Side-chain substitutions in a nanobody modeled against a DUF4982 protein

The target was a DUF4982 domain-containing protein from Xylanibacter muris, possibly represented here by a single domain.

Target sequence: MPEAGKGKKTPMLHLCSKRFKERIHPETEVKAYTTCKEATLFVNGKKISTQKADSMHRVTWNITLRKGSNSIRVTANGGLQEETLWVLK

The binder was a nanobody of 118 residues, numbered sequentially rather than by an antibody convention.

Starting sequence: QVQLVESGGGLVQAGGSLRLSCAASRSDVSVLEMGWYRQAPGKQRELVADIEDDGNTNYADSVKGRFTIARDNAKNTAYLQMNSLKPEDTAVYYCNAFIFDGVLLELWGQGTQVTVSS

Folding the sequences together gives this model.
Amino acid sequence: MPEAGKGKKTPMLHLCSKRFKERIHPETEVKAYTTCKEATLFVNGKKISTQKADSMHRVTWNITLRKGSNSIRVTANGGLQEETLWVLK
Amino acid sequence: QVQLVESGGGLVQAGGSLRLSCAASRSDVSVLEMGWYRQAPGKQRELVADIEDDGNTNYADSVKGRFTIARDNAKNTAYLQMNSLKPEDTAVYYCNAFIFDGVLLELWGQGTQVTVSS
């Protein structure tokens, strides 16, 4: 399990299951880990929302994918960014 | 430094089973996500299975129902149980992990050959 570090940590943002690109369910969770206070999700270029990291450094969003390609972009403070493309069949 | 230590590959007949292991070489790091990719000759490396630190799992369609991924967080180790193996599963299997140790690191194992004969 990830634990909150003691002492100083390098800021980070990790998008979970980033490479699990073939999706079959339109209702999907986007989960990220970050040492930042919050992260922002964009889907297909549109801002969905900014969410605060929980006590486990997790940020989650529940979204509905469109059929075909969905660009997923998560950003956090300091220019941190993670991107992928999820394809709903 | 942190390394991934892989084991468990080999030669097996179709219908057989193998269990792969992948361990981070240090227990004092946070392993956010672990998994396996595979690459057959002439093919692109593809995701096989992935497990997040909270136990959430993802599987490639081609292995669902046959492969099971699990992790032991106390040992920073993941296991891939491969059942009902087919010749199409023949590949080099690479462990992959995302680890946080003051910085975010992505690590790859050296690869383990799995050969399934008909």

The site on the target combined strand residues, including His14, Lys31, Tyr33 and Arg58, with loop residues, including Lys9, Thr10, Ser17, Arg19, Phe20 and Met56. All complexes were computer models, and all outcomes were predictions drawn from them rather than measurements. Each mutant was made from, and compared with, the best design so far, called the parent sequence.

1. G102N, in CDR3, was computed to be favorable. Gly102 had hydrogen-bonded through its backbone to target Thr10. Asn102 kept a backbone bond there and also packed against target Lys9, a small addition that may explain the gain. This mutant became the parent sequence.

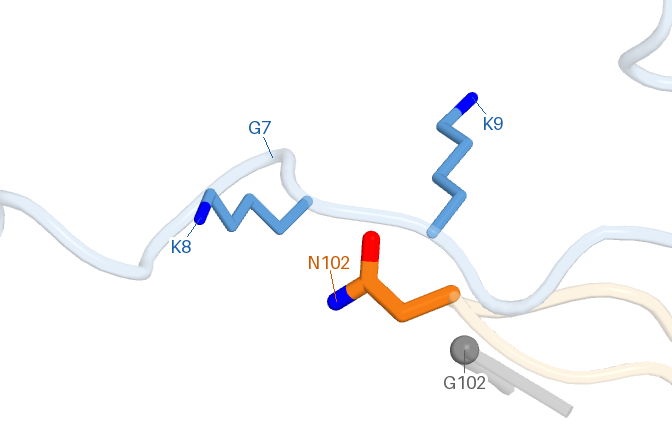
G102N near target Gly7, Lys8 and Lys9, with the old side chain in gray, the new one in orange and target residues in blue. Dashes in these pictures mark polar contacts in a single prediction; the description keeps to bonds found in a majority of the models.

2. E52Q/F100N scored below the parent sequence and was dropped. In CDR2, neutral Gln52 reduced a salt bridge with target Lys31 to a hydrogen bond, although it removed a like-charge approach to target Glu29. In CDR3, Phe100 had packed against target Lys9, Met12 and Thr35, whereas Asn100 met target Met56 and His57. The nanobody shifted, losing contacts with target His14 and Arg19. Either substitution could have been responsible.

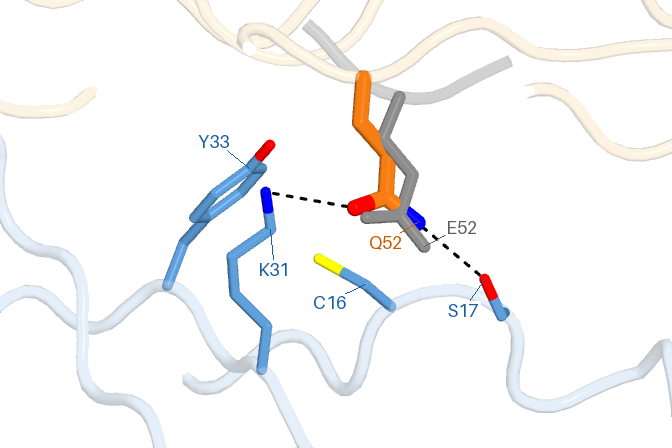
E52Q with target Cys16, Ser17, Lys31 and Tyr33.

3. E33Q, in CDR1, was predicted to weaken binding greatly and was discarded. Glu33 had hydrogen-bonded to target His14 and the backbone of target Ser17; with Gln33, no reliable complex emerged. Because the two side chains are similar in size, the charge or paired acceptor oxygens of the carboxylate probably mattered.

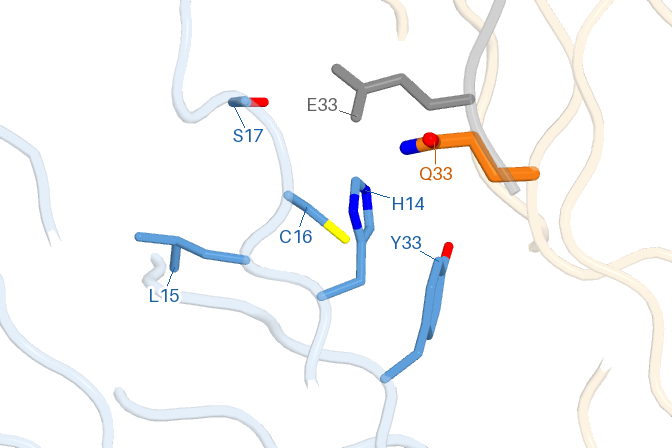
E33Q with target His14, Leu15, Cys16, Ser17 and Tyr33.

4. The calculation favored D50S/D53E, in CDR2, which became the parent sequence. Asp50 had hydrogen-bonded to target Ser17, which Ser50 only grazed. Glu53 kept a hydrogen bond to target Tyr33 but lost the packing of Asp53 against that ring and its salt bridge with target Lys31. These losses did not explain the improvement.

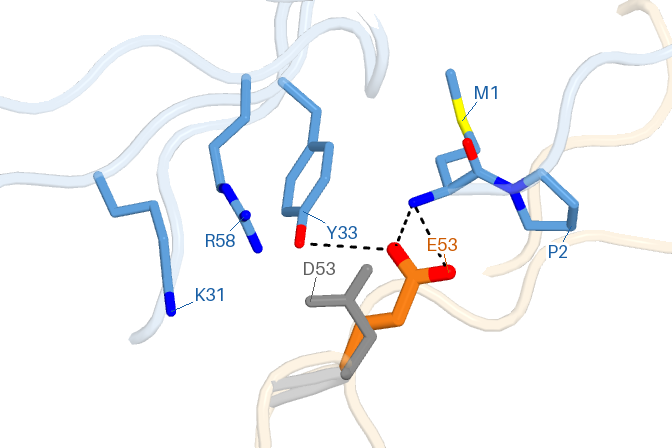
D53E with target Met1, Pro2, Lys31, Tyr33 and Arg58.

5. S50T/E53F/N102Y was predicted to strengthen binding and was carried forward. Thr50 remained at the fringe of target Ser17, and Tyr102 preserved the backbone bond to target Thr10. Phe53 exchanged a hydrogen bond to target Tyr33 for packing against target Met1, Pro2, Tyr33 and Met56, a largely nonpolar surface suited to an aromatic ring. Binder Leu32, Leu47 and Asp54 also gained packing. Phe53 was a plausible contributor, but this mutant did not isolate it.

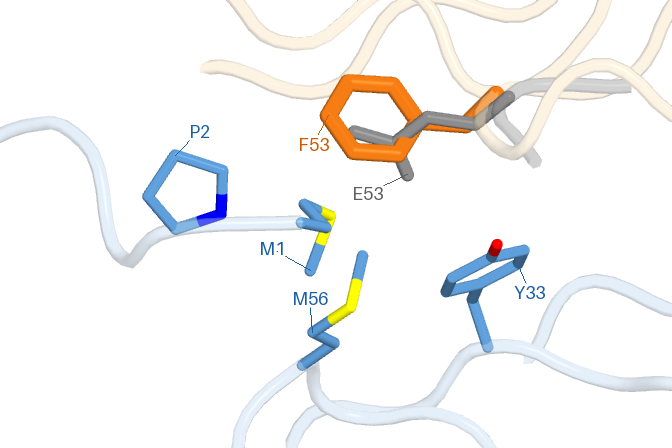
E53F with target Met1, Pro2, Tyr33 and Met56.

6. F53S/N58Q, in CDR2, was strongly disfavored by the calculation and was not kept. Ser53 hydrogen-bonded to target Tyr33 but gave up the broad packing of the phenyl ring. Gln58, longer than asparagine, still lay against target Phe20 but lost the hydrogen bond to target Ser17. Both losses may have contributed.

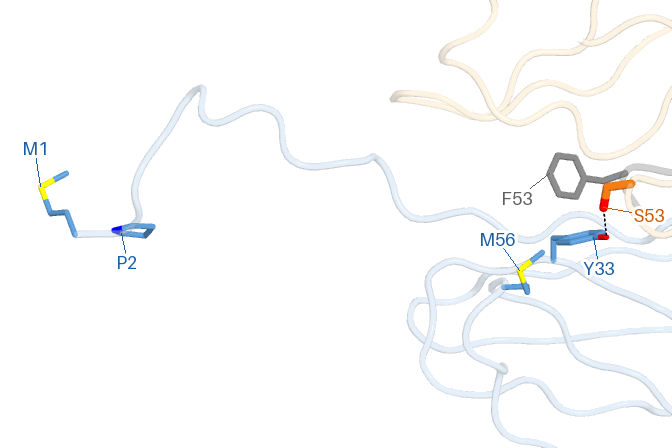
F53S with target Met1, Pro2, Tyr33 and Met56.

7. T50D/F53S scored far below the parent sequence, which was retained. Asp50, like threonine, made only marginal contact with target Ser17, and Ser53 again traded packing for a hydrogen bond to target Tyr33. Binder Leu47 and Asp54 lost their packing on target Arg19 and Lys31, respectively. The recurring loss of Phe53 made it the likelier cause, although serine was never tested alone.

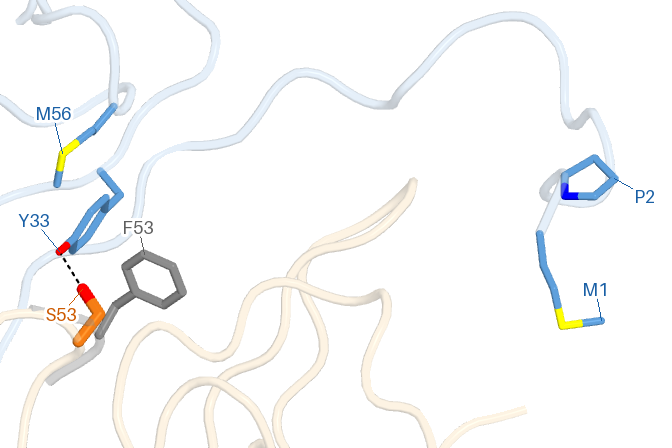
F53S, from the T50D/F53S mutant, beside target Met1, Pro2, Tyr33 and Met56.

8. F53I alone was computed to be unfavorable and was set aside. Ile53 packed against target Tyr33 but no longer reached target Met1, Pro2 or Met56. Hydrophobicity was apparently not enough: the branched side chain covered less of this surface than the flat ring had.

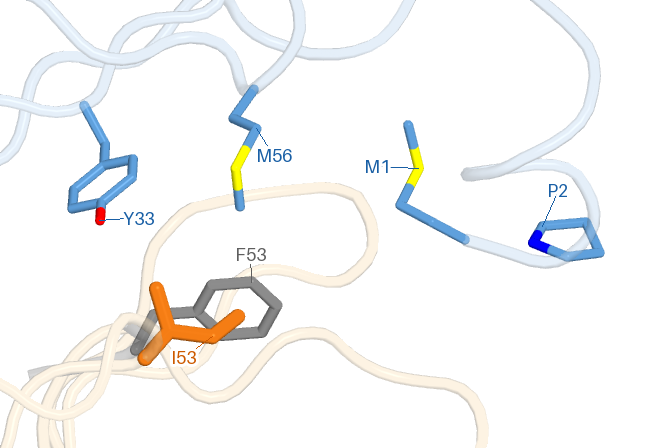
F53I with target Met1, Pro2, Tyr33 and Met56.

9. N96S, in CDR3, was predicted to be very harmful and was rejected. Asn96 had scarcely met target Arg19, whereas Ser96 hydrogen-bonded to it. Binder Phe98 and Trp108 gained packing, but Leu32, Leu47 and Asp54 lost theirs against target Met1, Arg19 and Lys31, respectively. The new bond may have come at the cost of the wider fit, though the contacts did not clearly account for so large a penalty.

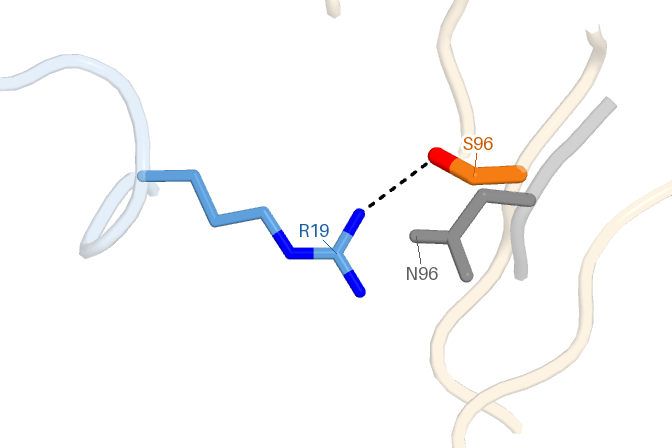
N96S with target Arg19.

10. S30D/E52D/F53I was computed to be highly unfavorable, gave no dependable pose and was abandoned. Ser30, in CDR1, had only brushed target Met1 and Pro2. Glu52 had packed against target Cys16, hydrogen-bonded to Ser17 and formed a salt bridge with Lys31, and the shorter aspartate may have failed to span them. Ile53 had already carried a penalty alone, but the shares of the other substitutions were unresolved.

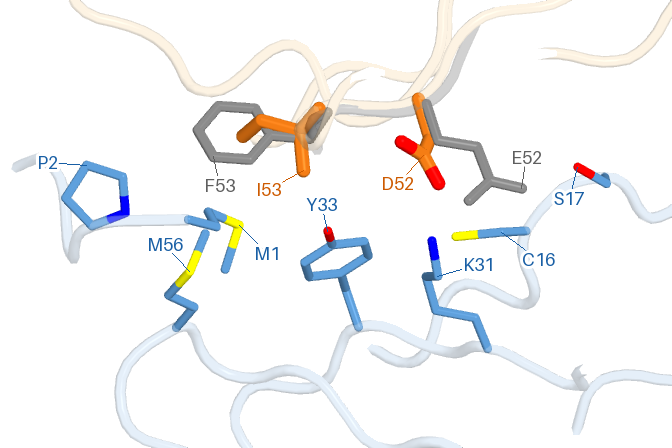
F53I and E52D, laid onto the parent pose, with target Met1, Pro2, Cys16, Ser17, Lys31, Tyr33 and Met56.

11. F98M/F100I, in CDR3, was predicted to weaken binding sharply, so the parent sequence stood. Phe98 had packed against target His14, and Phe100 against target Met1, Lys9, Met12 and Thr35. Both replacements were nonpolar, yet the mutant could not be placed with confidence. Aromatic shape probably mattered at one or both positions.

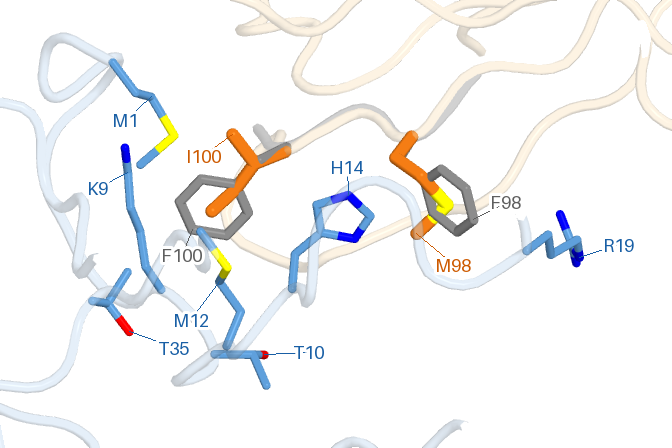
F100I and F98M, laid onto the parent pose, with target Met1, Lys9, Thr10, Met12, His14, Arg19 and Thr35.

12. The calculation heavily disfavored D28F/F100T, which had no reliable pose and was discarded. Asp28, in CDR1, had made no lasting target contact, while small, polar threonine was a poor match for the surface Phe100 had covered. That loss seemed the likelier cause, although Phe28 might have disturbed its own loop.

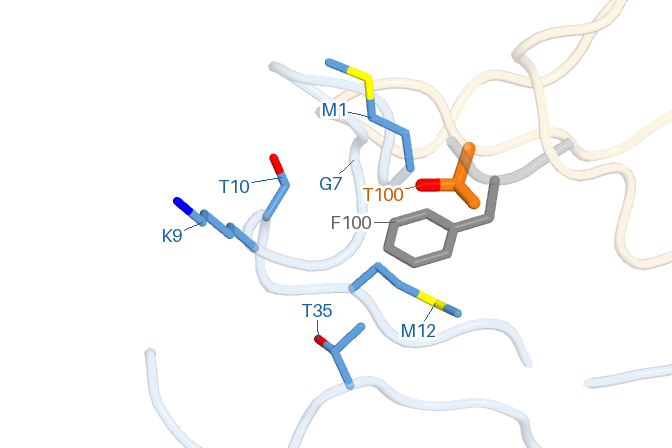
F100T with target Met1, Gly7, Lys9, Thr10, Met12 and Thr35.

13. N96S/F100P scored far below the parent sequence and was dropped, its position on the target uncertain. Proline removed the ring that had packed around target Met12 and would also restrict the CDR3 backbone. Since Ser96 alone had been strongly disfavored, the effect of proline could not be separated.

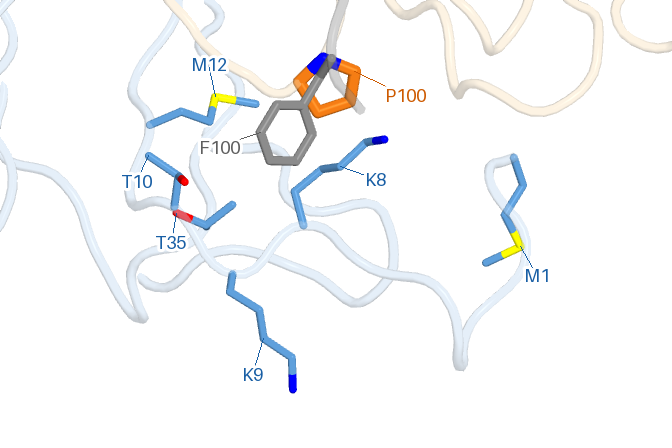
F100P with target Met1, Lys8, Lys9, Thr10, Met12 and Thr35.

14. N58H/Y102G was predicted to be roughly neutral and did not replace the parent sequence. Like asparagine, His58 hydrogen-bonded to target Ser17 and packed against target Phe20. Gly102 kept the backbone bond to target Thr10, which needs no side chain. Binder Leu32 and Phe53 lost packing on target Met12 and Tyr33, respectively. Both substituted positions appeared tolerant, although opposing effects could have canceled.

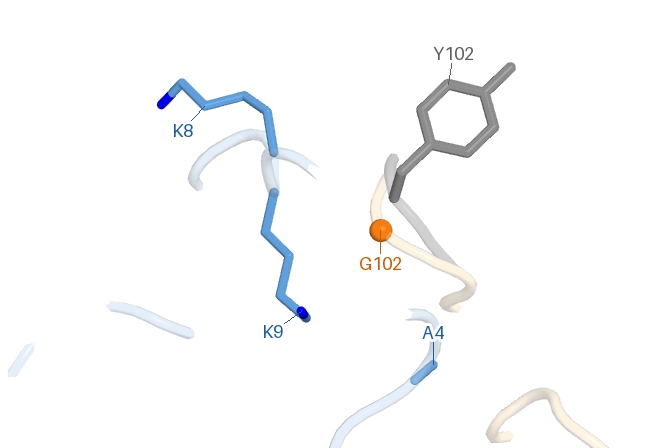
Y102G with target Ala4, Lys8 and Lys9.

15. D101L/V103H, in CDR3, was predicted to be helpful and became the parent sequence. Asp101 had hydrogen-bonded through its backbone to target Lys9, and Val103 had packed against target Thr10. Leu101 and His103 only skimmed those same residues, so the contacts offered no explanation for the gain.

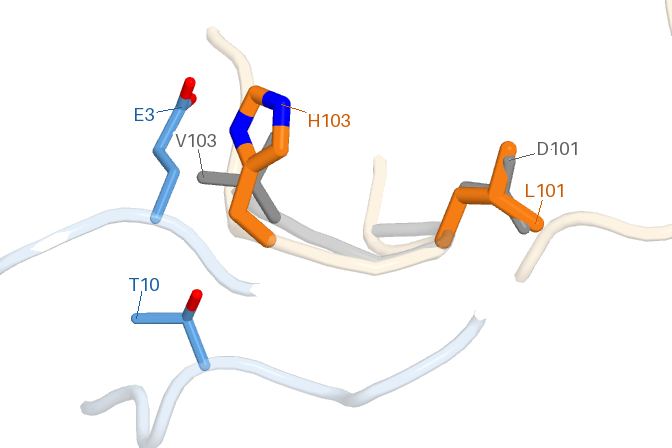
D101L and V103H with target Glu3 and Thr10.

16. E52K/L101I/Y102F was strongly disfavored by the calculation, yielded no trustworthy complex and was rejected. Lys52 put a positive charge where glutamate had paired with target Lys31, making repulsion the most likely cause. The other substitutions were conservative, though not tested separately: Leu101 had hardly touched target Lys9, and Tyr102 had packed against target Gly7 and bonded to Thr10 through its backbone.

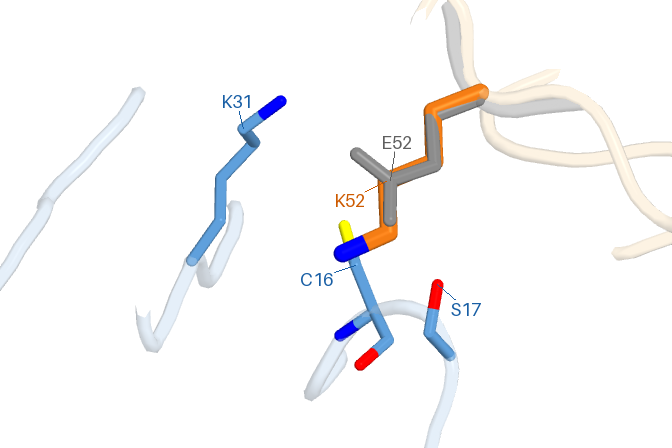
E52K, laid onto the parent pose, with target Cys16, Ser17 and Lys31.

The best design overall was mutant 15, carrying D50T/D53F/D101L/G102Y/V103H relative to the start. It was predicted to bind far better than the starting nanobody, and its interface was modeled with confidence.

Final sequence: QVQLVESGGGLVQAGGSLRLSCAASRSDVSVLEMGWYRQAPGKQRELVATIEFDGNTNYADSVKGRFTIARDNAKNTAYLQMNSLKPEDTAVYYCNAFIFLYHLLELWGQGTQVTVSS

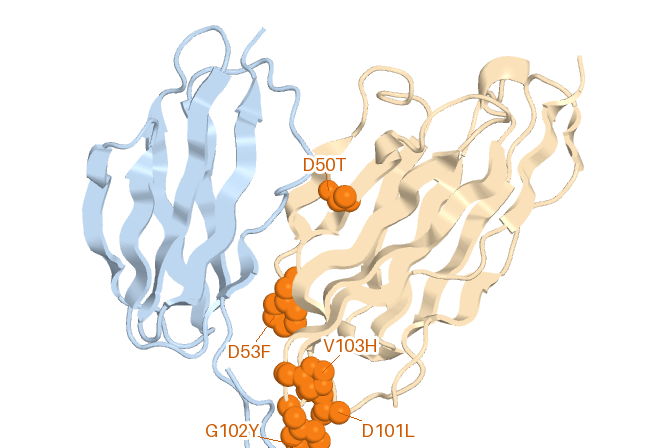
The final complex, with the target in pale blue, the binder in pale orange and side chains that differ from the start as orange spheres.

The predictions favored a binder with well-placed carboxylates and aromatic rings. Binder Glu33 served target His14 and the Ser17 backbone, and binder Glu52 served target Ser17 and Lys31. Further salt bridges, never varied, joined binder Asp54 to target Lys31 and Arg58, binder Asp61 to target Lys89, and binder Glu106 to target Arg19. Among the rings, binder Phe53 covered target Tyr33 and Met56, binder Phe98 met target His14, and binder Phe100 lay against target Lys9, Met12 and Thr35. Binder Leu32, Tyr37, Leu47 and Leu104 supplied additional packing.

Binder position 58 appeared to suit asparagine or histidine, each able to bond to target Ser17, while position 102 held target Thr10 by its backbone with varied side chains. The calculations argued against neutralizing Glu33, replacing Phe53 with a smaller residue or exchanging Asn96 for serine. Every mutant that altered Glu52, Phe98 or Phe100 was also disfavored, although always with other substitutions present.